# Side-chain replacements in a nanobody against acyl carrier protein

The target is an acyl carrier protein from Enterobacteriaceae: MLDTTEQRIYELIKPWCGRSWLTRRAPELTGETSLNITLKMDPEDTAELLVTLFSEFGLNPDDVDLSVYYPRRRGQEIPLTIDMLVSSVRSGKWLYK

The starting binder is a nanobody: DVQLVESGGGLVQAGGSLRLSCAASGFTLSAILSYWGRQAPGKGREWVSGITVRNGKTAYASSVKGRFTISRDNAKNTLYLQMNNLKPEDTALYYCARMDTDEEEGQVLSYWGQGTQVTVSS

Backbone model:
């Protein structure tokens, strides 16, 4: 059973699931689901989600270096996972690069 | 040359108002997010408010919600922060920032201004 914080984070992410124009199925969300790789969110969608989520939980979105998750060369991106968001919200600060 | 220049800071009594402006020039990439942050002496940076470029969605830190309003004027390429009911705790260097994307490569780039000082006296 997810706690209230984790439930809220999943609720905020759910609208972005199934945004693939070719699929009619939302992927199953787990802590390993990544915004950039699994959900294939573009940088604008990810920025919008981070602003919304971090504003609600008092984190600073400008601490996230999105160039790590959206690098110049595809295939070199680090996954931006739901677990990373949950852990950072629970700690009260962004814990990653 | 890309540039973000803040203005509108100053000294104001508690309960007063200020309007900050951030003029952007020289940018050739697409903006995705514009925002305000602040840094008080001896403290870390605090995110204040942001607005998404694509759909104009706004968000606020809980400490300023209901008192501050972010807006954009696309024609002037200018970001604003209306600050009402100012408190001494709002004293800080206020800076604007933006995230841009290179649509061809998907790379995200971030830029920050130098900041404008806001001082709220009791």
């Amino acid at each position: 059973m997810l706690d209230t914080t984790e439930q809220r984070i999943y609720e905020l992410i759910k609208p972005w699931c199934g945004r693939s124009w070719l699929t009619r199925r939302a992927p199953e969300l787990t802590g390993e689901t990544s915004l950039n790789i699994t959900l294939k969110m573009d940088p604008e969608d990810t920025a919008e989600l981070l602003v919304t989520l971090f504003s609600e939980f008092g984190l600073n979105p400008d601490d996230v270096d999105l160039s790590v998750y959206y690098p110049r060369r595809r295939g070199q991106e680090i996954p931006l996972t739901i677990d990373m968001l949950v852990s950072s919200v629970r700690s009260g600060k962004w814990l990653y690069k | 040359d890309v540039q973000l220049v803040e203005s509108g800071g100053g000294l104001v009594q508690a309960g007063g108002s200020l309007r900050l402006s951030c003029a952007a020039s020289g940018f050739t990439l697409s903006a995705i997010l514009s925002y305000w942050g602040r840094q008080a002496p001896g403290k870390g940076r605090e995110w204040v408010s942001g607005i998404t470029v694509r759909n104009g969605k706004t968000a606020y830190a809980s400490s300023v919600k209901g008192r501050f309003t972010i807006s954009r004027d696309n024609a002037k390429n200018t970001l604003y922060l209306q600050m009402n009911n100012l408190k001494p705790e709002d004293t800080a260097l206020y800076y604007c920032a933006r995230m841009d994307t290179d649509e061809e490569e998907g790379q995200v780039l971030s830029y920050w201004g130098q900041g404008t000082q806001v001082t709220v006296s009791s």

The site is largely helical, with acidic patches around target E44 and D62, a nonpolar surface including A47, V51 and L66, and a loop carrying Y70, P71 and R72. Numbering is sequential along each chain and follows no antibody scheme. All structures and outcomes here are model predictions, not experimental results. Each mutant is built on the baseline, the best design so far.

## 1. R54Y/K57N

In the binder's CDR2, R54 forms salt bridges with target D42, E44 and D45, while K57 touches target E48 and hydrogen-bonds to target T52. Does R54Y/K57N leave the nanobody binding better or worse than the baseline?

Worse, by prediction, with no reliable pose. Removing two positive charges beside an acidic patch may be responsible.

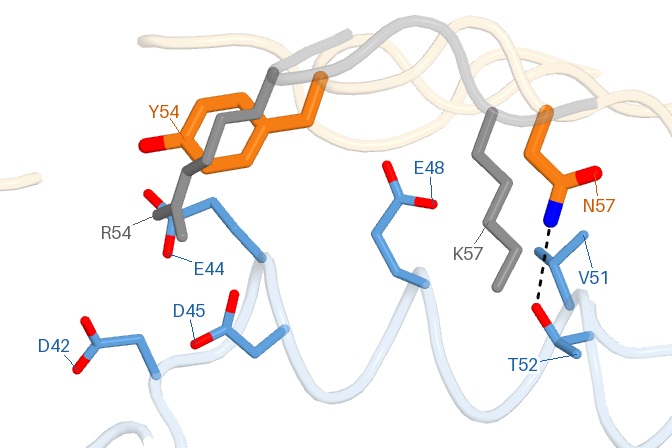
R54Y/K57N near target D42, E44, D45, E48 and T52, with old side chains gray, new ones orange and target residues blue. The close-ups each come from a single predicted structure, whose polar contacts are dashed; the text counts only contacts that most of the models share.

## 2. R54S

Should I expect a boost from R54S, which replaces only the arginine bridging to target D42, E44 and D45?

No, expect a steep decline. The pose is uncertain, but a short, neutral serine presumably cannot stand in for those salt bridges.

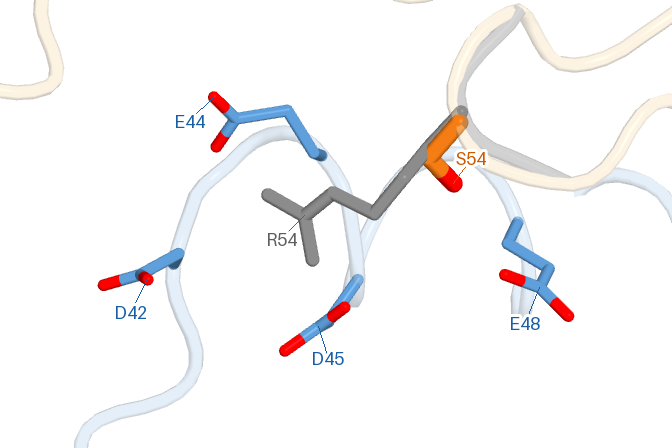
R54S beside target D42, E44, D45 and E48.

## 3. T52R

Binder T52, in CDR2, rests against target E48. Is T52R predicted to bind more strongly?

No, it is predicted to bind far more weakly, and it cannot be placed with confidence. Arginine may be too large here, despite its complementary charge.

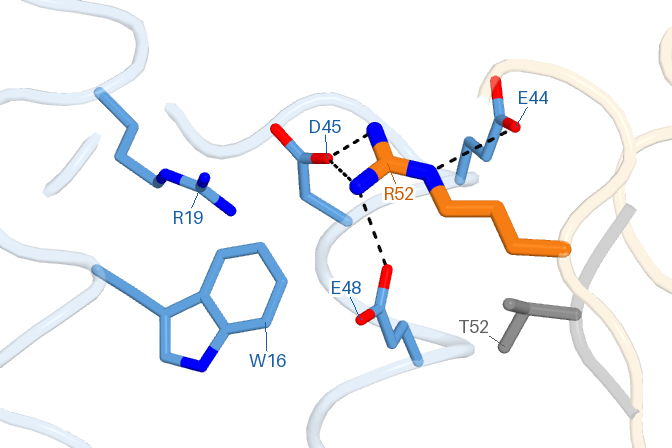
T52R with target W16, R19, E44, D45 and E48.

## 4. I32R

In CDR1, I32 lies against target P43 and E44. What would you expect from I32R?

Expect much weaker binding. No dependable pose emerges, though the loss of compact nonpolar packing is a plausible cause.

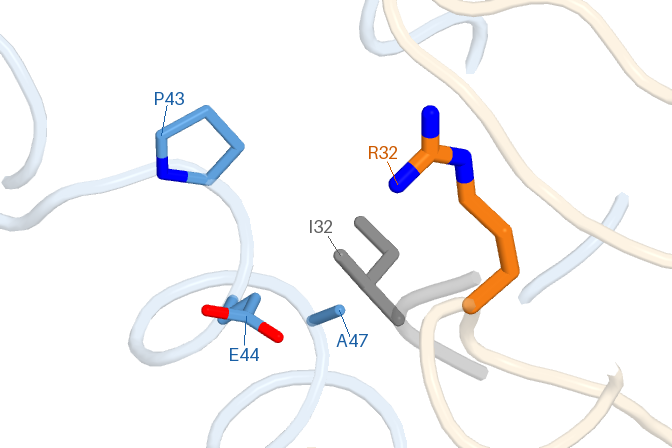
I32R laid onto the baseline pose, near target P43, E44 and A47.

## 5. K57Q

Binder K57 touches target E48 and hydrogen-bonds to target T52. Is K57Q bad news?

No, the prediction is neutral, and lysine stays. Glutamine keeps the hydrogen bond while contacts around target E48 rearrange, suggesting that this charge is dispensable.

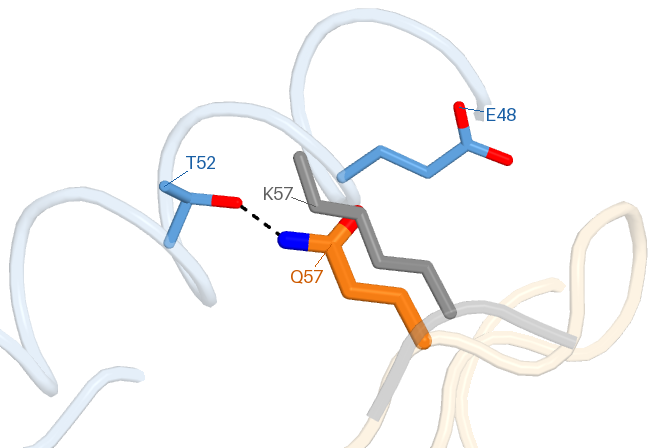
K57Q beside target E48 and T52.

## 6. Q107F

In CDR3, Q107 leans on target R72. Does Q107F leave the nanobody holding the target better or worse than the baseline does?

Better, as modelled, so it joins the baseline. Phenylalanine meets both P71 and R72, and its flat ring probably suits the proline ring and the arginine's hydrocarbon stem. Binder R54 also trades its salt bridge with target D42 for one with E48.

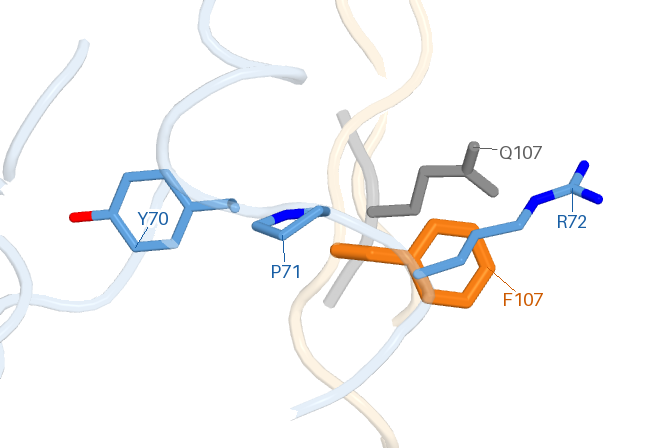
Q107F beside target Y70, P71 and R72.

## 7. M99W

M99, also in CDR3, contacts target L66. Should I expect M99W to boost binding?

Yes, a large boost is predicted, and the replacement is carried forward. Tryptophan reaches target A47, L50 and P61 as well as L66, apparently filling a nonpolar hollow. Framework R45 also gains contacts with target N60 and D62.

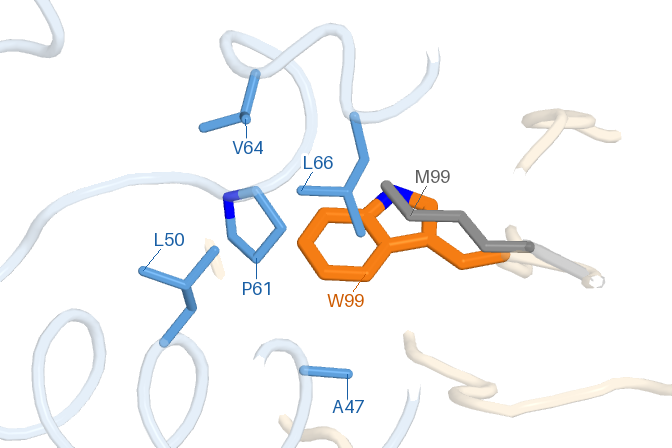
M99W among target A47, L50, P61, V64 and L66.

## 8. I32Y/T52H

Binder I32 touches target P43 and E44, and binder T52 touches target E48. Is I32Y/T52H predicted to bind more strongly?

No, computed binding is far weaker, with no trustworthy pose. Either ring could crowd the target helix, but their effects cannot be separated.

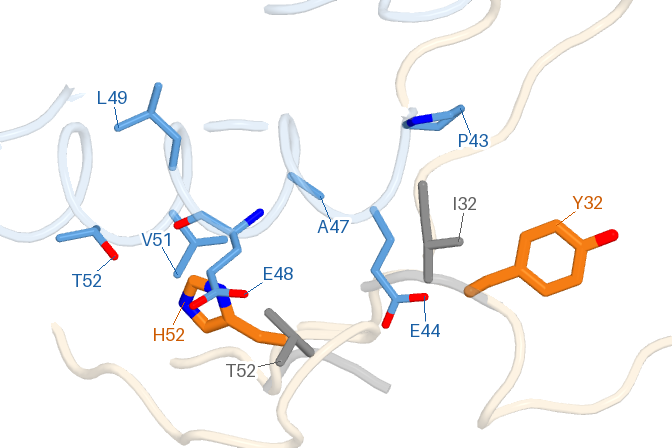
I32Y/T52H laid onto the baseline pose, near target P43, E44, A47 and E48.

## 9. Y35F/W99F

Y35 in CDR1 hydrogen-bonds to target D62, while binder W99 sits among target A47, L50, P61 and L66. What would you expect from Y35F/W99F?

Expect weaker binding. F35 still touches D62 but lacks the bonding hydroxyl, and the smaller F99 reaches only target D65 and L66. Either loss could matter.

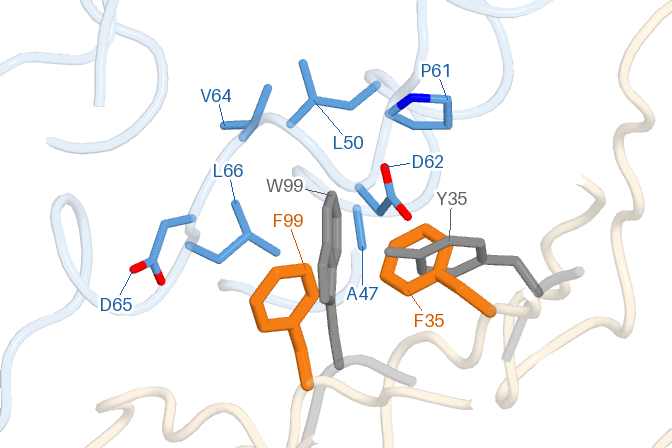
Y35F/W99F with target A47, L50, P61, D62, D65 and L66.

## 10. R54G/F107L

Binder R54 pairs with target D42, E44 and D45, and binder F107 covers target P71 and R72. Is R54G/F107L bad news?

Yes, predicted binding suffers badly. Glycine makes no lasting contact, and leucine only grazes target Y70. This fits the earlier cost of removing R54, though losing the ring may contribute.

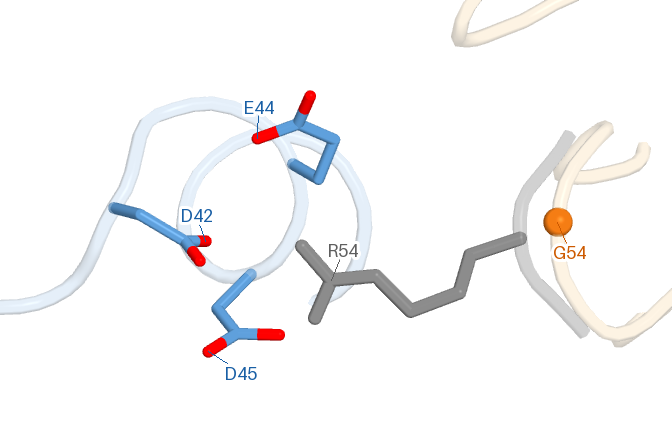
R54G beside target D42, E44 and D45.

## 11. E104S

In CDR3, E104 just brushes target R74. With E104S, does the nanobody bind better or worse than the baseline?

Neither; predicted binding is about equal, and the baseline stands. Serine finds no steady partner, so this position seems peripheral.

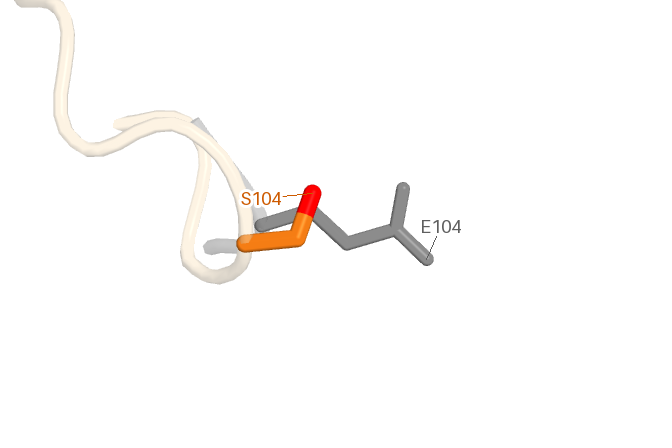
E104S, with no target residue near enough to draw.

## 12. V108Q

V108 in CDR3 nestles against target P43, L66 and Y70, sharing a backbone hydrogen bond with Y70. Should I expect a boost from V108Q?

No, expect a sharp decline. Glutamine hydrogen-bonds to the backbone of target L66 and S67 but loses P43 and Y70. The new polar bonds apparently cannot repay the lost packing and backbone pairing.

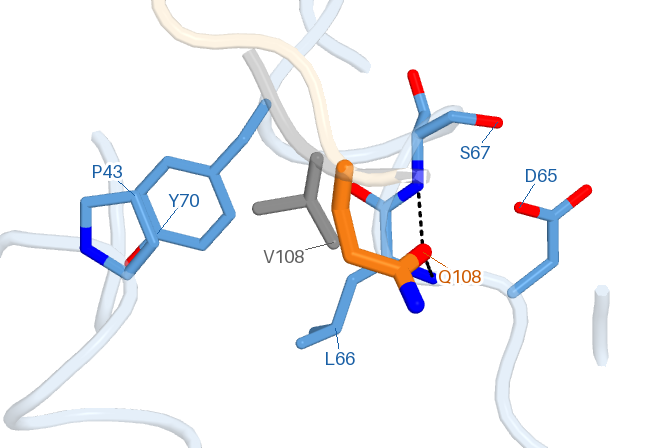
V108Q among target P43, L66, S67 and Y70.

## 13. V53R

V53 in CDR2 hardly reaches target E44. Is V53R predicted to bind more strongly?

No, the prediction is much weaker binding. Arginine forms salt bridges with target D45 and E48, but the pose shifts and binder I32 loses target P43 and E44. The new charge pairs probably come at the expense of overall fit.

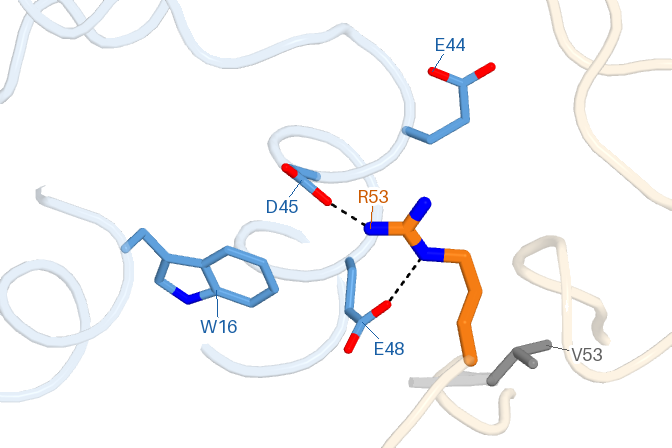
V53R near target W16, E44, D45 and E48, with the baseline laid onto the new pose.

## 14. A97Y

A97 in CDR3 makes only glancing contact with target D62. What would you expect from A97Y?

Expect far weaker binding. Tyrosine presses against D62, while binder Y35 loses its hydrogen bond there and R45 loses its bond to target N60. The added bulk likely disrupts this polar network.

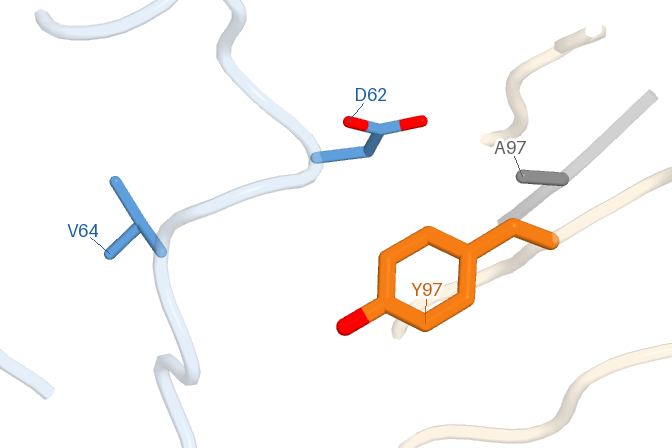
A97Y beside target D62 and V64.

## 15. T52V/F107Y

Binder T52 rests on target E48, and binder F107 on target P71 and R72. Is T52V/F107Y bad news?

No, good news: predicted binding rises, and both replacements enter the baseline. Each keeps its partners, while binder R54 gains a salt bridge with target E48 and loses those with D42 and E44. These contacts do not explain the gain, and neither replacement can be credited alone.

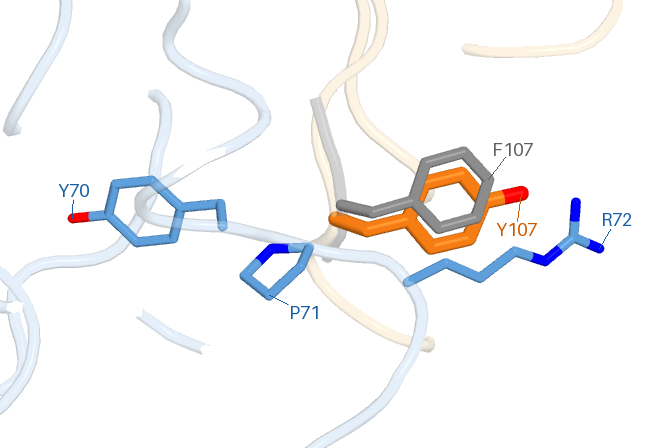
F107Y beside target Y70, P71 and R72.

## 16. V52L/Y107F

Binder V52 contacts target E48, and binder Y107 contacts target P71 and R72. Does V52L/Y107F leave the nanobody with a better or worse grip on the target than the baseline has?

Neither; modelled binding is similar, so V52 and Y107 stay. Leucine adds target A47, phenylalanine keeps both loop contacts, and binder K57 leaves target E48. Conservative changes seem tolerated here, although opposing effects could cancel.

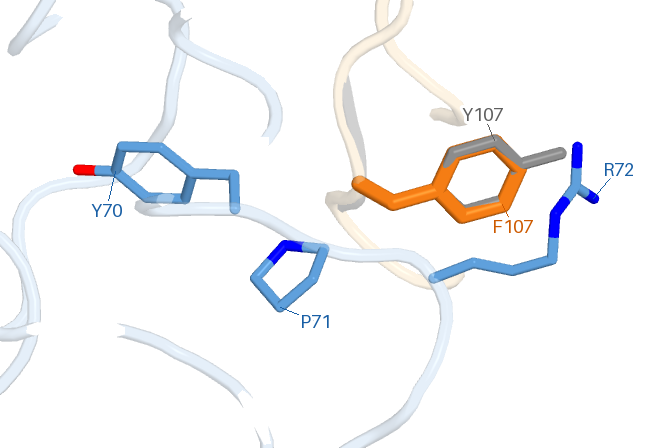
Y107F beside target Y70, P71 and R72.

## 17. W99Y

Binder W99 spans target A47, L50, P61 and L66. Should I expect W99Y to boost binding?

No, expect a large decline. Tyrosine hydrogen-bonds to the backbone of target V64 and touches D65 and L66, but gives up A47, L50 and P61. Like phenylalanine, it seems unable to fill the space that tryptophan's double ring occupies.

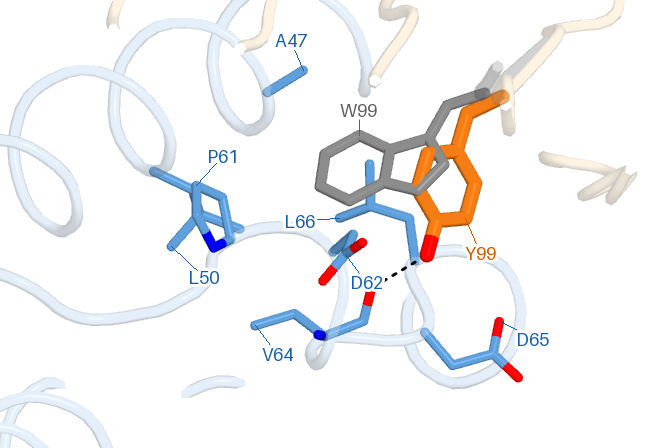
W99Y among target A47, L50, P61, V64, D65 and L66.

## 18. S110F

S110 in CDR3 has no stable target contact. Is S110F predicted to bind more strongly?

No, it is modelled as binding far more weakly. Phenylalanine reaches target D65 and L66, but binder Y35, Y95 and W112 each lose a contact with target D62. The ring may wedge that region apart.

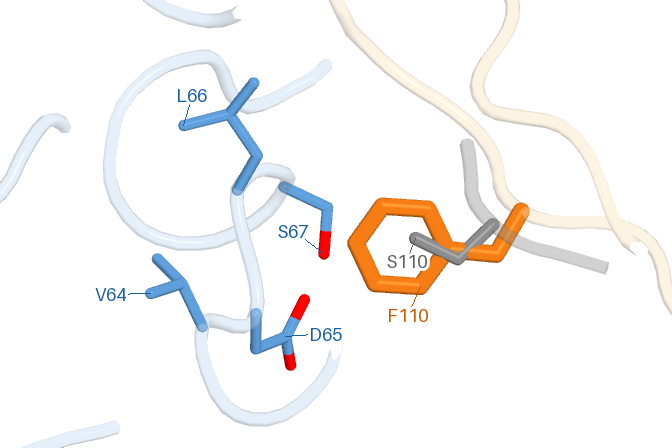
S110F beside target V64, D65, L66 and S67.

## What does this target want from a binder?

The best design is mutant 15, which carries T52V/M99W/Q107Y relative to the start and is predicted to bind far better: DVQLVESGGGLVQAGGSLRLSCAASGFTLSAILSYWGRQAPGKGREWVSGIVVRNGKTAYASSVKGRFTISRDNAKNTLYLQMNNLKPEDTALYYCARWDTDEEEGYVLSYWGQGTQVTVSS

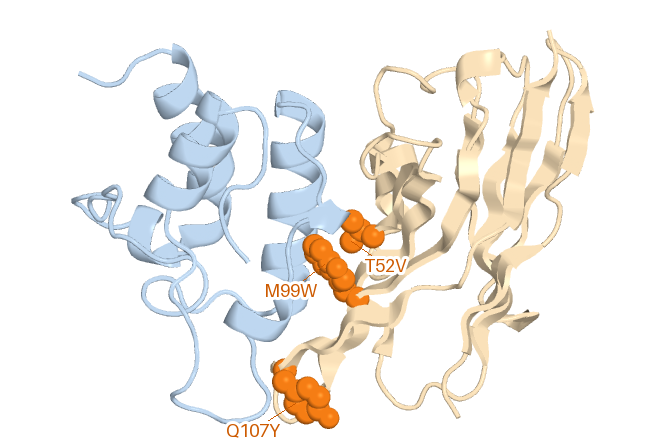
The whole complex, with the target pale blue, the binder pale orange and the side chains changed from the start as orange spheres.

The predictions favor a nonpolar core built from CDR3: tryptophan at 99 against target A47, L50, P61 and L66, and valine at 108 against P43, L66 and Y70. They also favor an aromatic ring at 107 over target P71 and R72.

At the acidic patches, they favor arginine at binder 54, facing target E44, D45 and E48, and an intact network from binder Y35, R45, Y95 and W112 to target D62. Isoleucine suits binder 32, and a modest, uncharged side chain suits 52.

They disfavor arginine at 32, 52 or 53, single rings at 99, glutamine at 108, and bulky rings at 97 or 110. In these models, an added contact tends not to pay when it displaces existing ones.